Our target is a response regulator from Gammaproteobacteria.

Target sequence: MATLLLADDDAIVRYALALLLRSNGYHVLEAPSNDAALALVKENPDAIITDVNMPGMTALEILEELKKTNPDIGIIALSGGAMHQRPGLAESFAETGAANRVLQKPIRNEVLLQEVEAVLSGD

Starting binder: MKKLTEKEKREKIKKLKKKYIEFLSFAEEQLEAHPKDPKYRKKVIDKVVNRVEDYEKKIKEILQ

Structure prediction before any mutation:
Amino acid sequence: MATLLLADDDAIVRYALALLLRSNGYHVLEAPSNDAALALVKENPDAIITDVNMPGMTALEILEELKKTNPDIGIIALSGGAMHQRPGLAESFAETGAANRVLQKPIRNEVLLQEVEAVLSGD
Amino acid sequence: MKKLTEKEKREKIKKLKKKYIEFLSFAEEQLEAHPKDPKYRKKVIDKVVNRVEDYEKKIKEILQ
């Protein structure tokens, strides 16, 4: 059973995605903030799904910490609307290769499940 | 086309979130009441997921 870390500060989106993932056989650790996500990284999740637009420490900081301890972990970044995007985030992901996948919200559920399978298989 | 102020956007988002939180609470109750009915559980889960896609669309429209 794969363990997924789901980081999103929108409780509605986080609940629905966690429900989808759990119903598909995954164990899900939910993080409503970047600080909670960093605490849960210590549980050694098999993959991480993170909203790059959460306030505070950025998804890049989370990914940098993960790369130090588990460089092969699967990482899926969720990108919000234009108002929530921070300048330089896309450039940072491209430069570091920090996320295996980047998905634009609103996320199609079948696409999310396909991408999770891909990152867990090492794609 | 009328552009919303930042205050109007926040108010619309707040109302939308309240509506969907109430829907999610109902869905959770249905899942808890039917732990061993996979067809019904799938129906509820599909409905939750489809409603959240609509919620994300509406958020994006408000923020434009």
């Amino acid at each position: 059973m794969a363990t997924l870390l789901l980081a999103d500060d929108d409780a509605i989106v986080r609940y629905a995605l966690a429900l989808l993932l759990r119903s598909n056989g995954y164990h899900v650790l939910e993080a409503p903030s970047n600080d909670a996500a960093l605490a849960l990284v210590k549980e050694n999740p098999d993959a991480i799904i993170t909203d790059v637009n959460m306030p505070g420490m950025t998804a890049l900081e989370i990914l940098e910490e993960l790369k130090k301890t588990n460089p092969d972990i699967g990482i899926i970044a969720l990108s919000g609307g234009a108002m929530h995007q921070r300048p330089g985030l896309a450039e940072s992901f491209a430069e570091t290769g920090a996320a295996n996948r980047v998905l634009q919200k609103p996320i199609r559920n079948e696409v999310l499940l396909q991408e999770v399978e891909a990152v867990l298989s090492g794609d | 086309m009328k552009k919303l102020t930042e205050k109007e956007k926040r108010e619309k988002i707040k109302k939308l979130k309240k509506k969907y939180i109430e829907f999610l609470s109902f869905a959770e109750e249905q899942l808890e009441a039917h732990p061993k009915d996979p067809k019904y559980r799938k129906k509820v889960i599909d409905k939750v997921v489809n409603r959240v896609e609509d919620y994300e669309k509406k958020i994006k429209e408000i923020l434009q």

Every structure and binding effect here is computed, and none has been measured.

## Trial 1

We begin with Glu6Leu, Glu28Leu and Val52Ala in the binder. Glu6 has no steady target contact, Glu28 grazes the target's Tyr15, and Val52 packs against its Ile12, Val13 and Ala16.

The predicted binding call is a loss, so the starting design remains the parent, our best so far. The variant has no reliable bound pose. Alanine may underfill that hydrophobic patch, though we cannot separate the three changes.

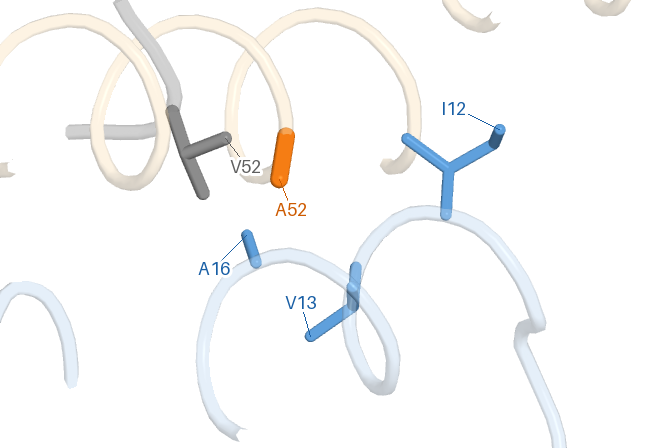
Val52Ala by Ile12, Val13 and Ala16, with the old side chain gray, the new one orange and target residues blue. The close-ups each come from a single predicted structure, whose polar contacts are dashed; only those that persist from model to model count as bonds in the text.

## Trial 2

Next come Glu6Lys, Glu53Asp and Glu56Tyr. Glu6 makes no lasting contact, Glu53 brushes the target from Pro106 to Asn109, and Glu56 rests on its Val13 and Pro106.

This variant is expected to lose affinity, and we keep the parent. No convincing complex emerges. Perhaps a bulky ring suits position 56 poorly.

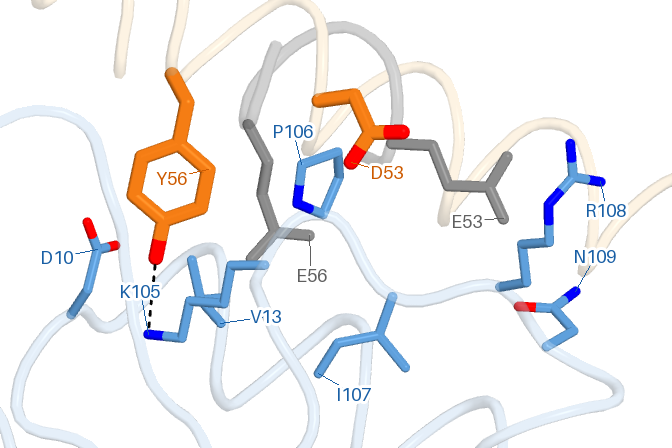
Glu56Tyr and Glu53Asp by the target's Val13 and Lys105 through Asn109.

## Trial 3

Now take Val49Thr and Tyr55Asp, both in helix 2. Val49 touches the target's Leu20 and Asn109. Tyr55 hydrogen-bonds to its Asp10 and packs against Asp10, Ile12 and Val13.

When you put these in, predicted affinity falls, and the parent stays. The pose becomes uncertain. Aspartate removes the ring and would bring negative charge near Asp10, a plausible double cost.

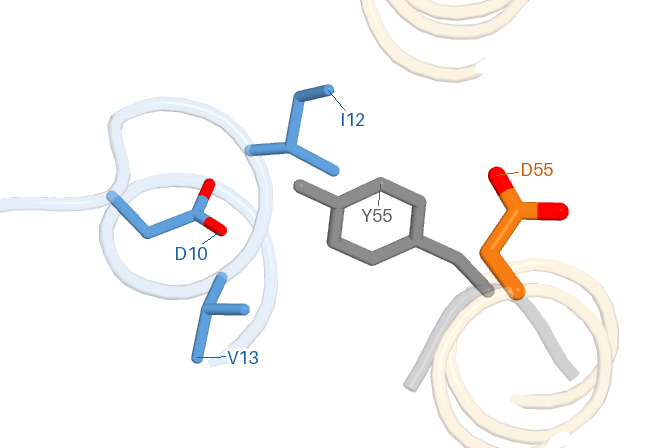
Tyr55Asp, overlaid on the parent's pose, by the target's Asp10, Ile12 and Val13.

## Trial 4

Here we pair Ile45Arg with Tyr55Asn. Ile45 lies against the target's Leu19, while Tyr55 provides its packing and its hydrogen bond to the target's Asp10.

For modelled binding, the pair is harmful and is dropped. No dependable pose appears. Asparagine can hydrogen-bond but lacks tyrosine's reach, and arginine puts charge at a hydrophobic contact; either could matter.

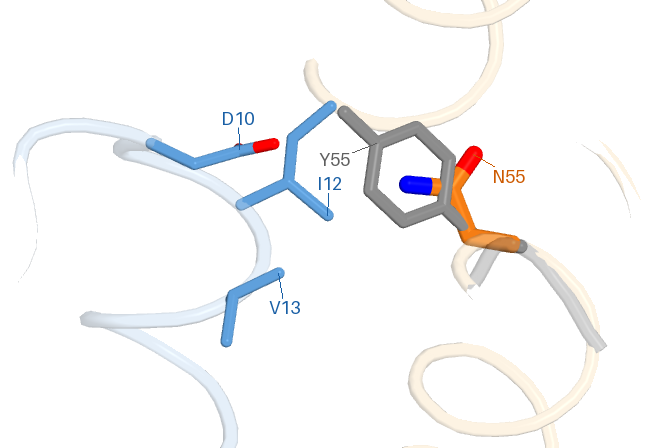
Tyr55Asn on the parent's pose, with the target's Asp10, Ile12 and Val13.

## Trial 5

Consider Leu31Phe, Val49Ile and Tyr55Met. On the target, Leu31 meets Leu19, Val49 meets Leu20 and Asn109, and Tyr55 covers Asp10, Ile12 and Val13.

The computed call is a loss, leaving the parent in place. The binder's placement is unresolved. Methionine cannot replace tyrosine's hydroxyl, and the two larger side chains may crowd their neighbors.

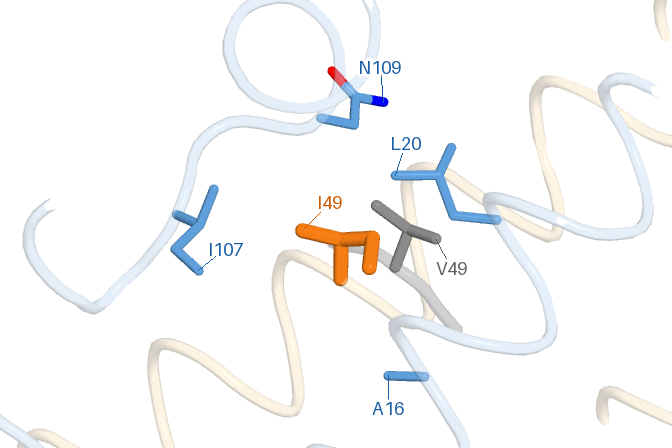
Val49Ile by the target's Ala16, Leu20, Ile107 and Asn109.

## Trial 6

We turn to Lys17Tyr, Ile45Phe and Val52Leu. Lys17, in helix 1, leans on the target's Ile12. Ile45 contacts its Leu19, and Val52 its Ile12, Val13 and Ala16.

The variant is predicted to lose affinity, so we set it aside. It finds no clear binding position. All three replacements add bulk, which may hold the helices off the target.

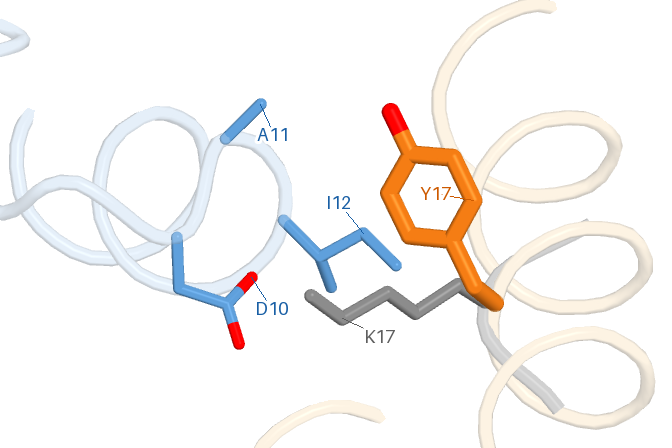
Lys17Tyr, superimposed on the parent's pose, by the target's Asp10, Ala11 and Ile12.

## Trial 7

This trial makes one change, Ile21Thr. Ile21 sits in helix 1 and packs against the target's Ile12.

When you put it in, predicted affinity rises sharply, and this becomes the parent. Thr21 only grazes Ile12, and the binder's Leu63 loses contact with the target's Met83. Those contacts don't explain the gain. Possibly the smaller side chain lets neighboring residues settle better around Ile12.

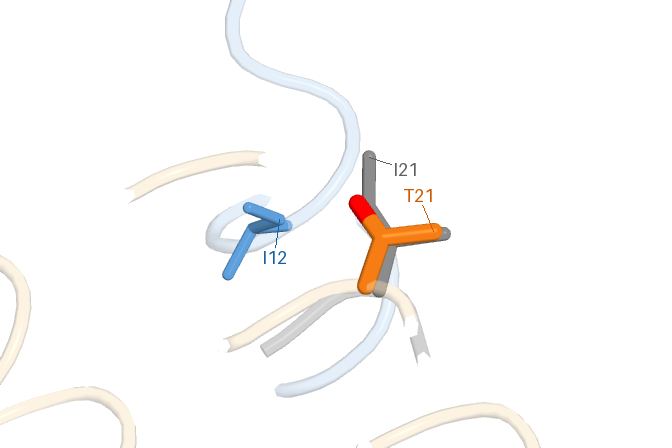
Ile21Thr beside the target's Ile12.

## Trial 8

Next are Lys17Leu and Glu56Leu. Lys17 touches the target's Ile12. In this parent, Glu56 packs against the target's Val13, Lys105 and Pro106 and forms a salt bridge with Lys105.

For predicted binding, the pair is very harmful, and we discard it. There is no trustworthy pose. Leucine gives up a charged tip at both sites, which may matter, but neither change is isolated.

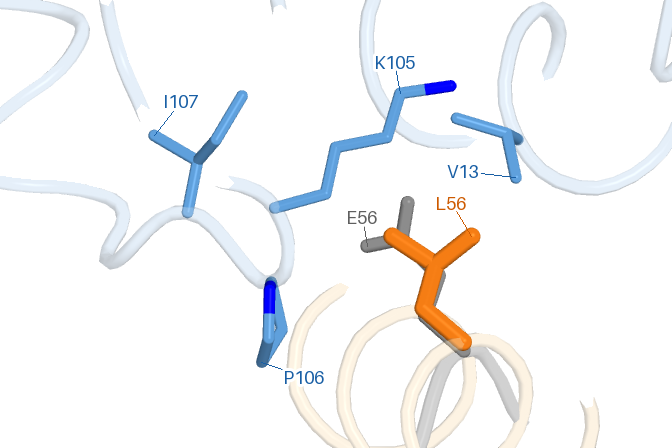
Glu56Leu on the parent's pose, by the target's Val13, Lys105, Pro106 and Ile107.

## Trial 9

Now we try Glu28Arg, Val52Gly and Glu53Gln. Glu28 skims the target's Tyr15, Val52 sits on its Ile12, Val13 and Ala16, and Glu53 touches its Pro106.

The predicted call is a large loss, and the parent stands. No well-defined complex forms. Glycine is my suspect, since it removes a central side chain and tends to loosen helices.

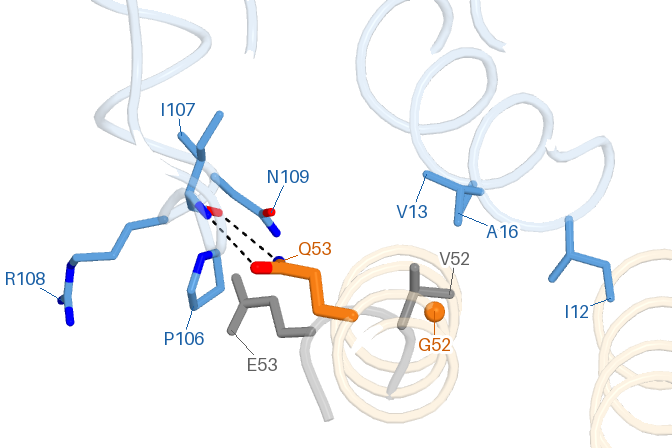
Glu53Gln and Val52Gly by the target's Ile12, Val13, Ala16 and Pro106 through Asn109.

## Trial 10

Take Lys17Ile, Asp46Tyr and Glu56Val. Lys17 contacts the target's Ile12, Asp46 lightly touches its Asn109, and Glu56 pairs with its Lys105 while packing on Val13 and Pro106.

The variant is expected to lose much of its affinity and goes no further. Its pose is unreliable. Shorter, branched side chains at 17 and 56 may miss surfaces that the long, flexible originals reach.

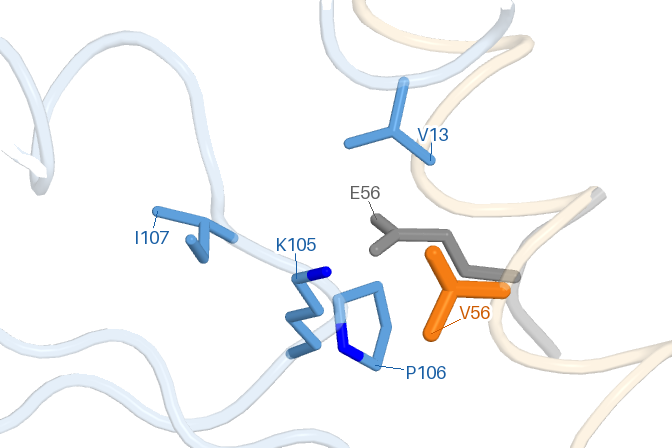
Glu56Val, overlaid on the parent's pose, by the target's Val13 and Lys105 through Ile107.

## Trial 11

Here is Lys17His by itself. The lysine packs against the target's Ile12.

When you put histidine there, computed affinity falls steeply, so lysine stays. No credible pose remains, and this time one change is responsible. Lysine's flexible chain may fit Ile12 especially well, and its charge may complement the target's nearby Asp10. Tyrosine, leucine and isoleucine also lack that combination.

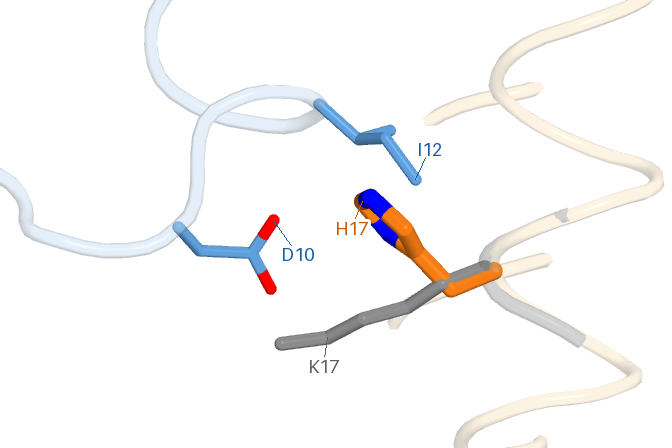
Lys17His on the parent's pose, by the target's Asp10 and Ile12.

## Trial 12

We move to Ile45Val and Glu53Ala in helix 2. Ile45 rests on the target's Leu19, and Glu53 on its Pro106.

For modelled binding, the pair is beneficial, and both enter the parent. Val45 touches Leu19 and Leu20, Ala53 has no steady contact, and the binder's Val48 gains the target's Tyr15. Smaller side chains may let the helix seat better, though we cannot credit either alone.

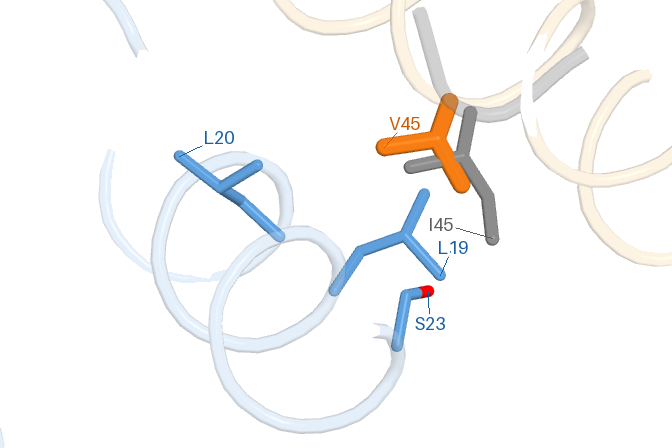
Ile45Val by the target's Leu19, Leu20 and Ser23.

## Trial 13

Now consider Glu56Gln. In the current parent, Glu56 packs against the target's Val13 and forms a salt bridge with its Lys105.

The predicted call is essentially no change, and we retain glutamate. Gln56 packs against Val13, Lys105 and Pro106, and the binder's Leu63 regains the target's Met83. The salt bridge seems dispensable. Length and polarity may matter more, which would fit the losing variants with tyrosine, leucine or valine here.

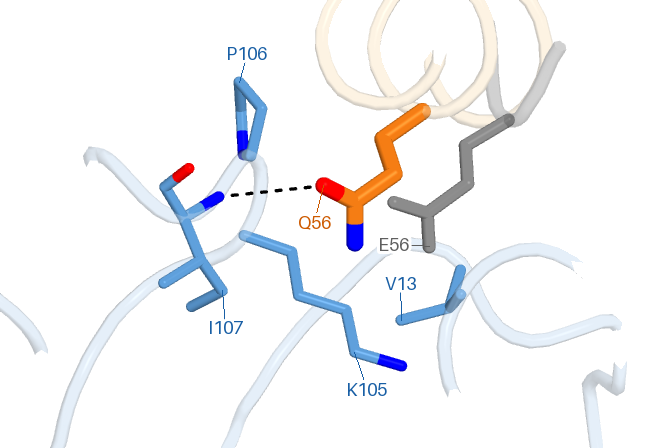
Glu56Gln by the target's Val13, Lys105, Pro106 and Ile107.

## Trial 14

We combine Glu29Ala with Glu56Gln. Glu29 has no stable target contact, while Glu56 meets the target's Val13 and Lys105.

This variant is expected to keep roughly the parent's affinity, so neither change is adopted. Gln56 again touches Val13, Lys105 and Pro106. Ala29 stays out of the interface, probably explaining its lack of effect.

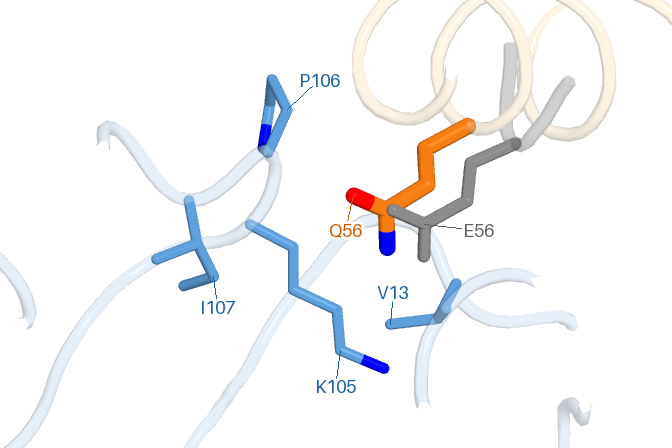
Glu56Gln alongside the target's Val13 and Lys105 through Ile107.

## Trial 15

Next come Tyr20His, Leu24Ser and Glu28Gln, all in helix 1. Tyr20 packs against the target's Ile12, Leu24 against its Ile12 and Tyr15, and Glu28 brushes Tyr15.

When you put these in, predicted affinity drops sharply, and the parent stays. The complex is poorly defined. Smaller, more polar residues at 20 and 24 probably strip away hydrophobic cover from Ile12.

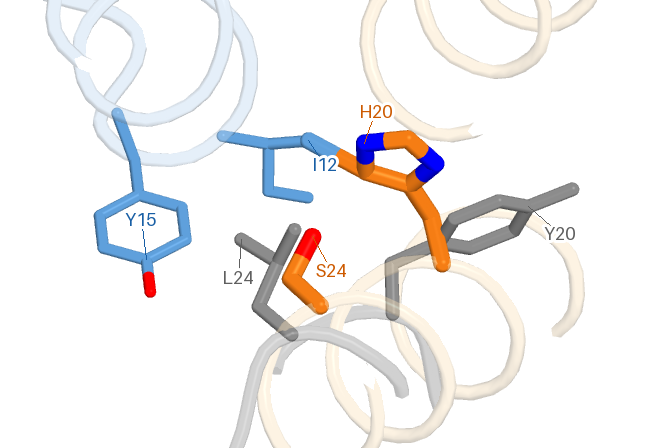
Leu24Ser and Tyr20His by the target's Ile12 and Tyr15.

## Trial 16

Here we make Val52Gly alone. The valine nestles among the target's Ile12, Val13 and Ala16.

For computed binding, this is very harmful, and we keep valine. No reliable pose survives, so this change could by itself account for trial 9. With alanine and leucine also appearing in losing variants, I infer that the site favors valine's size.

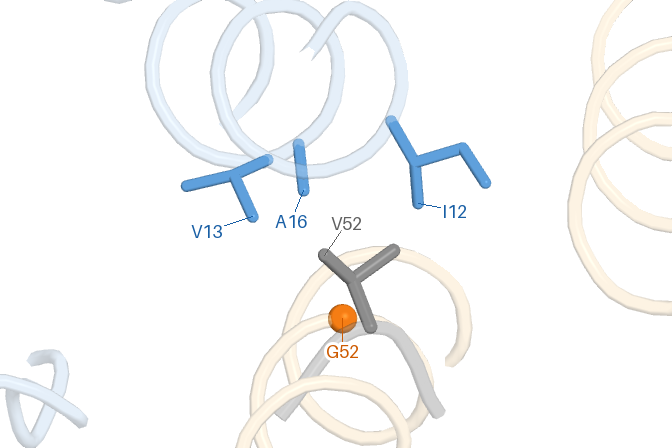
Val52Gly by the target's Ile12, Val13 and Ala16.

## Trial 17

Now take Lys17Ser, Glu28Pro and Tyr55Gln. Lys17 contacts the target's Ile12, Glu28 grazes its Tyr15, and Tyr55 hydrogen-bonds to its Asp10 while covering Ile12 and Val13.

The predicted call is a large loss, and nothing carries forward. The binder has no settled placement. Serine and glutamine offer less packing surface, and proline may distort helix 1; any could contribute.

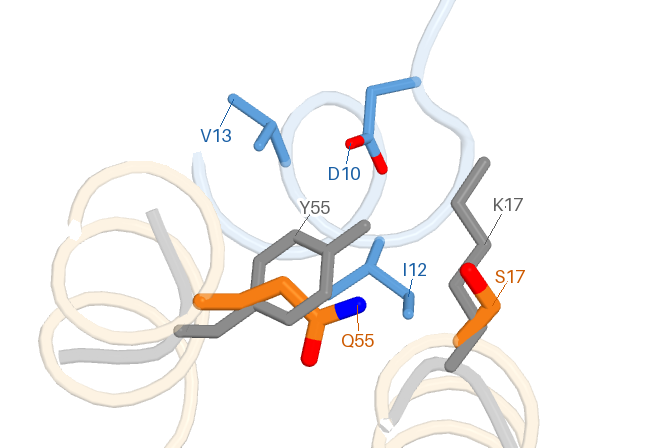
Tyr55Gln and Lys17Ser on the parent's pose, by the target's Asp10, Ile12 and Val13.

## Trial 18

We try Phe26Glu, Glu28Asp and Val49Gly. Phe26 has no steady target contact, Glu28 skims the target's Tyr15, and Val49 packs against its Asn109.

The variant is predicted to gain affinity and becomes the parent. Glu26 stays clear of the target, Asp28 still skims Tyr15, and Gly49 only brushes Asn109. The binder's Ile13 gains the target's Met83, and Ala53 and Glu56 gain its Pro106. Meanwhile, Asp46 loses a hydrogen bond to the target's Asn109, and Glu56 loses its salt bridge. Less bulk at 49 may let the helix shift, but no change is isolated.

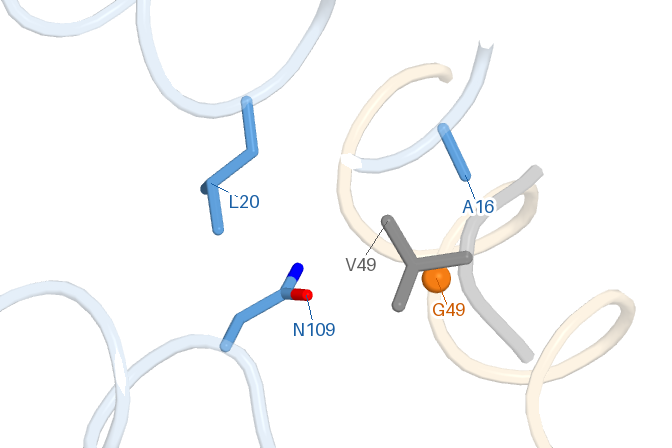
Val49Gly by the target's Ala16, Leu20 and Asn109.

## What this target wants

That last parent is our best design, with a confidently modelled interface and far better predicted binding than the start. It carries Ile21Thr, Phe26Glu, Glu28Asp, Ile45Val, Val49Gly and Glu53Ala.

Final binder: MKKLTEKEKREKIKKLKKKYTEFLSEADEQLEAHPKDPKYRKKVVDKVGNRVADYEKKIKEILQ

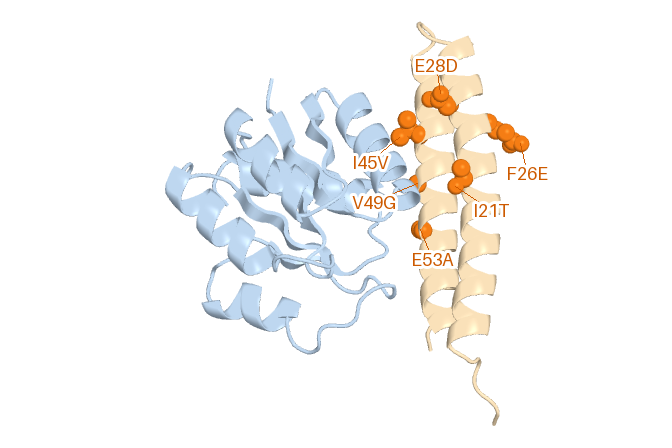
The final complex, with the target pale blue, the binder pale orange and side chains that differ from the start as orange spheres.

The predictions favor close hydrophobic packing along the target helix from Ile12 to Leu20. In the binder, Lys17, Tyr20 and Leu24 cover the target's Ile12, Val52 fits against its Ile12, Val13 and Ala16, and Leu31, Val45 and Val48 meet its Leu19. The evidence is clearest for lysine at 17 and valine at 52. Tyrosine at 55 supplies both a ring and a hydrogen bond to the target's Asp10, although it is never replaced alone.

At the target's loops, the predictions favor a long polar residue, glutamate or glutamine, at binder position 56 near Lys105 and Pro106. The binder's Ile13, Ile59 and Leu63 supply hydrophobic contact with the target's Met83. Smaller side chains are favored at binder position 21 and, with less certainty, at 45, 49 and 53.

Finally, the predictions argue against emptying position 52, replacing Lys17 or Tyr55, making 20 and 24 small and polar, or adding bulk along the contact face of helix 2.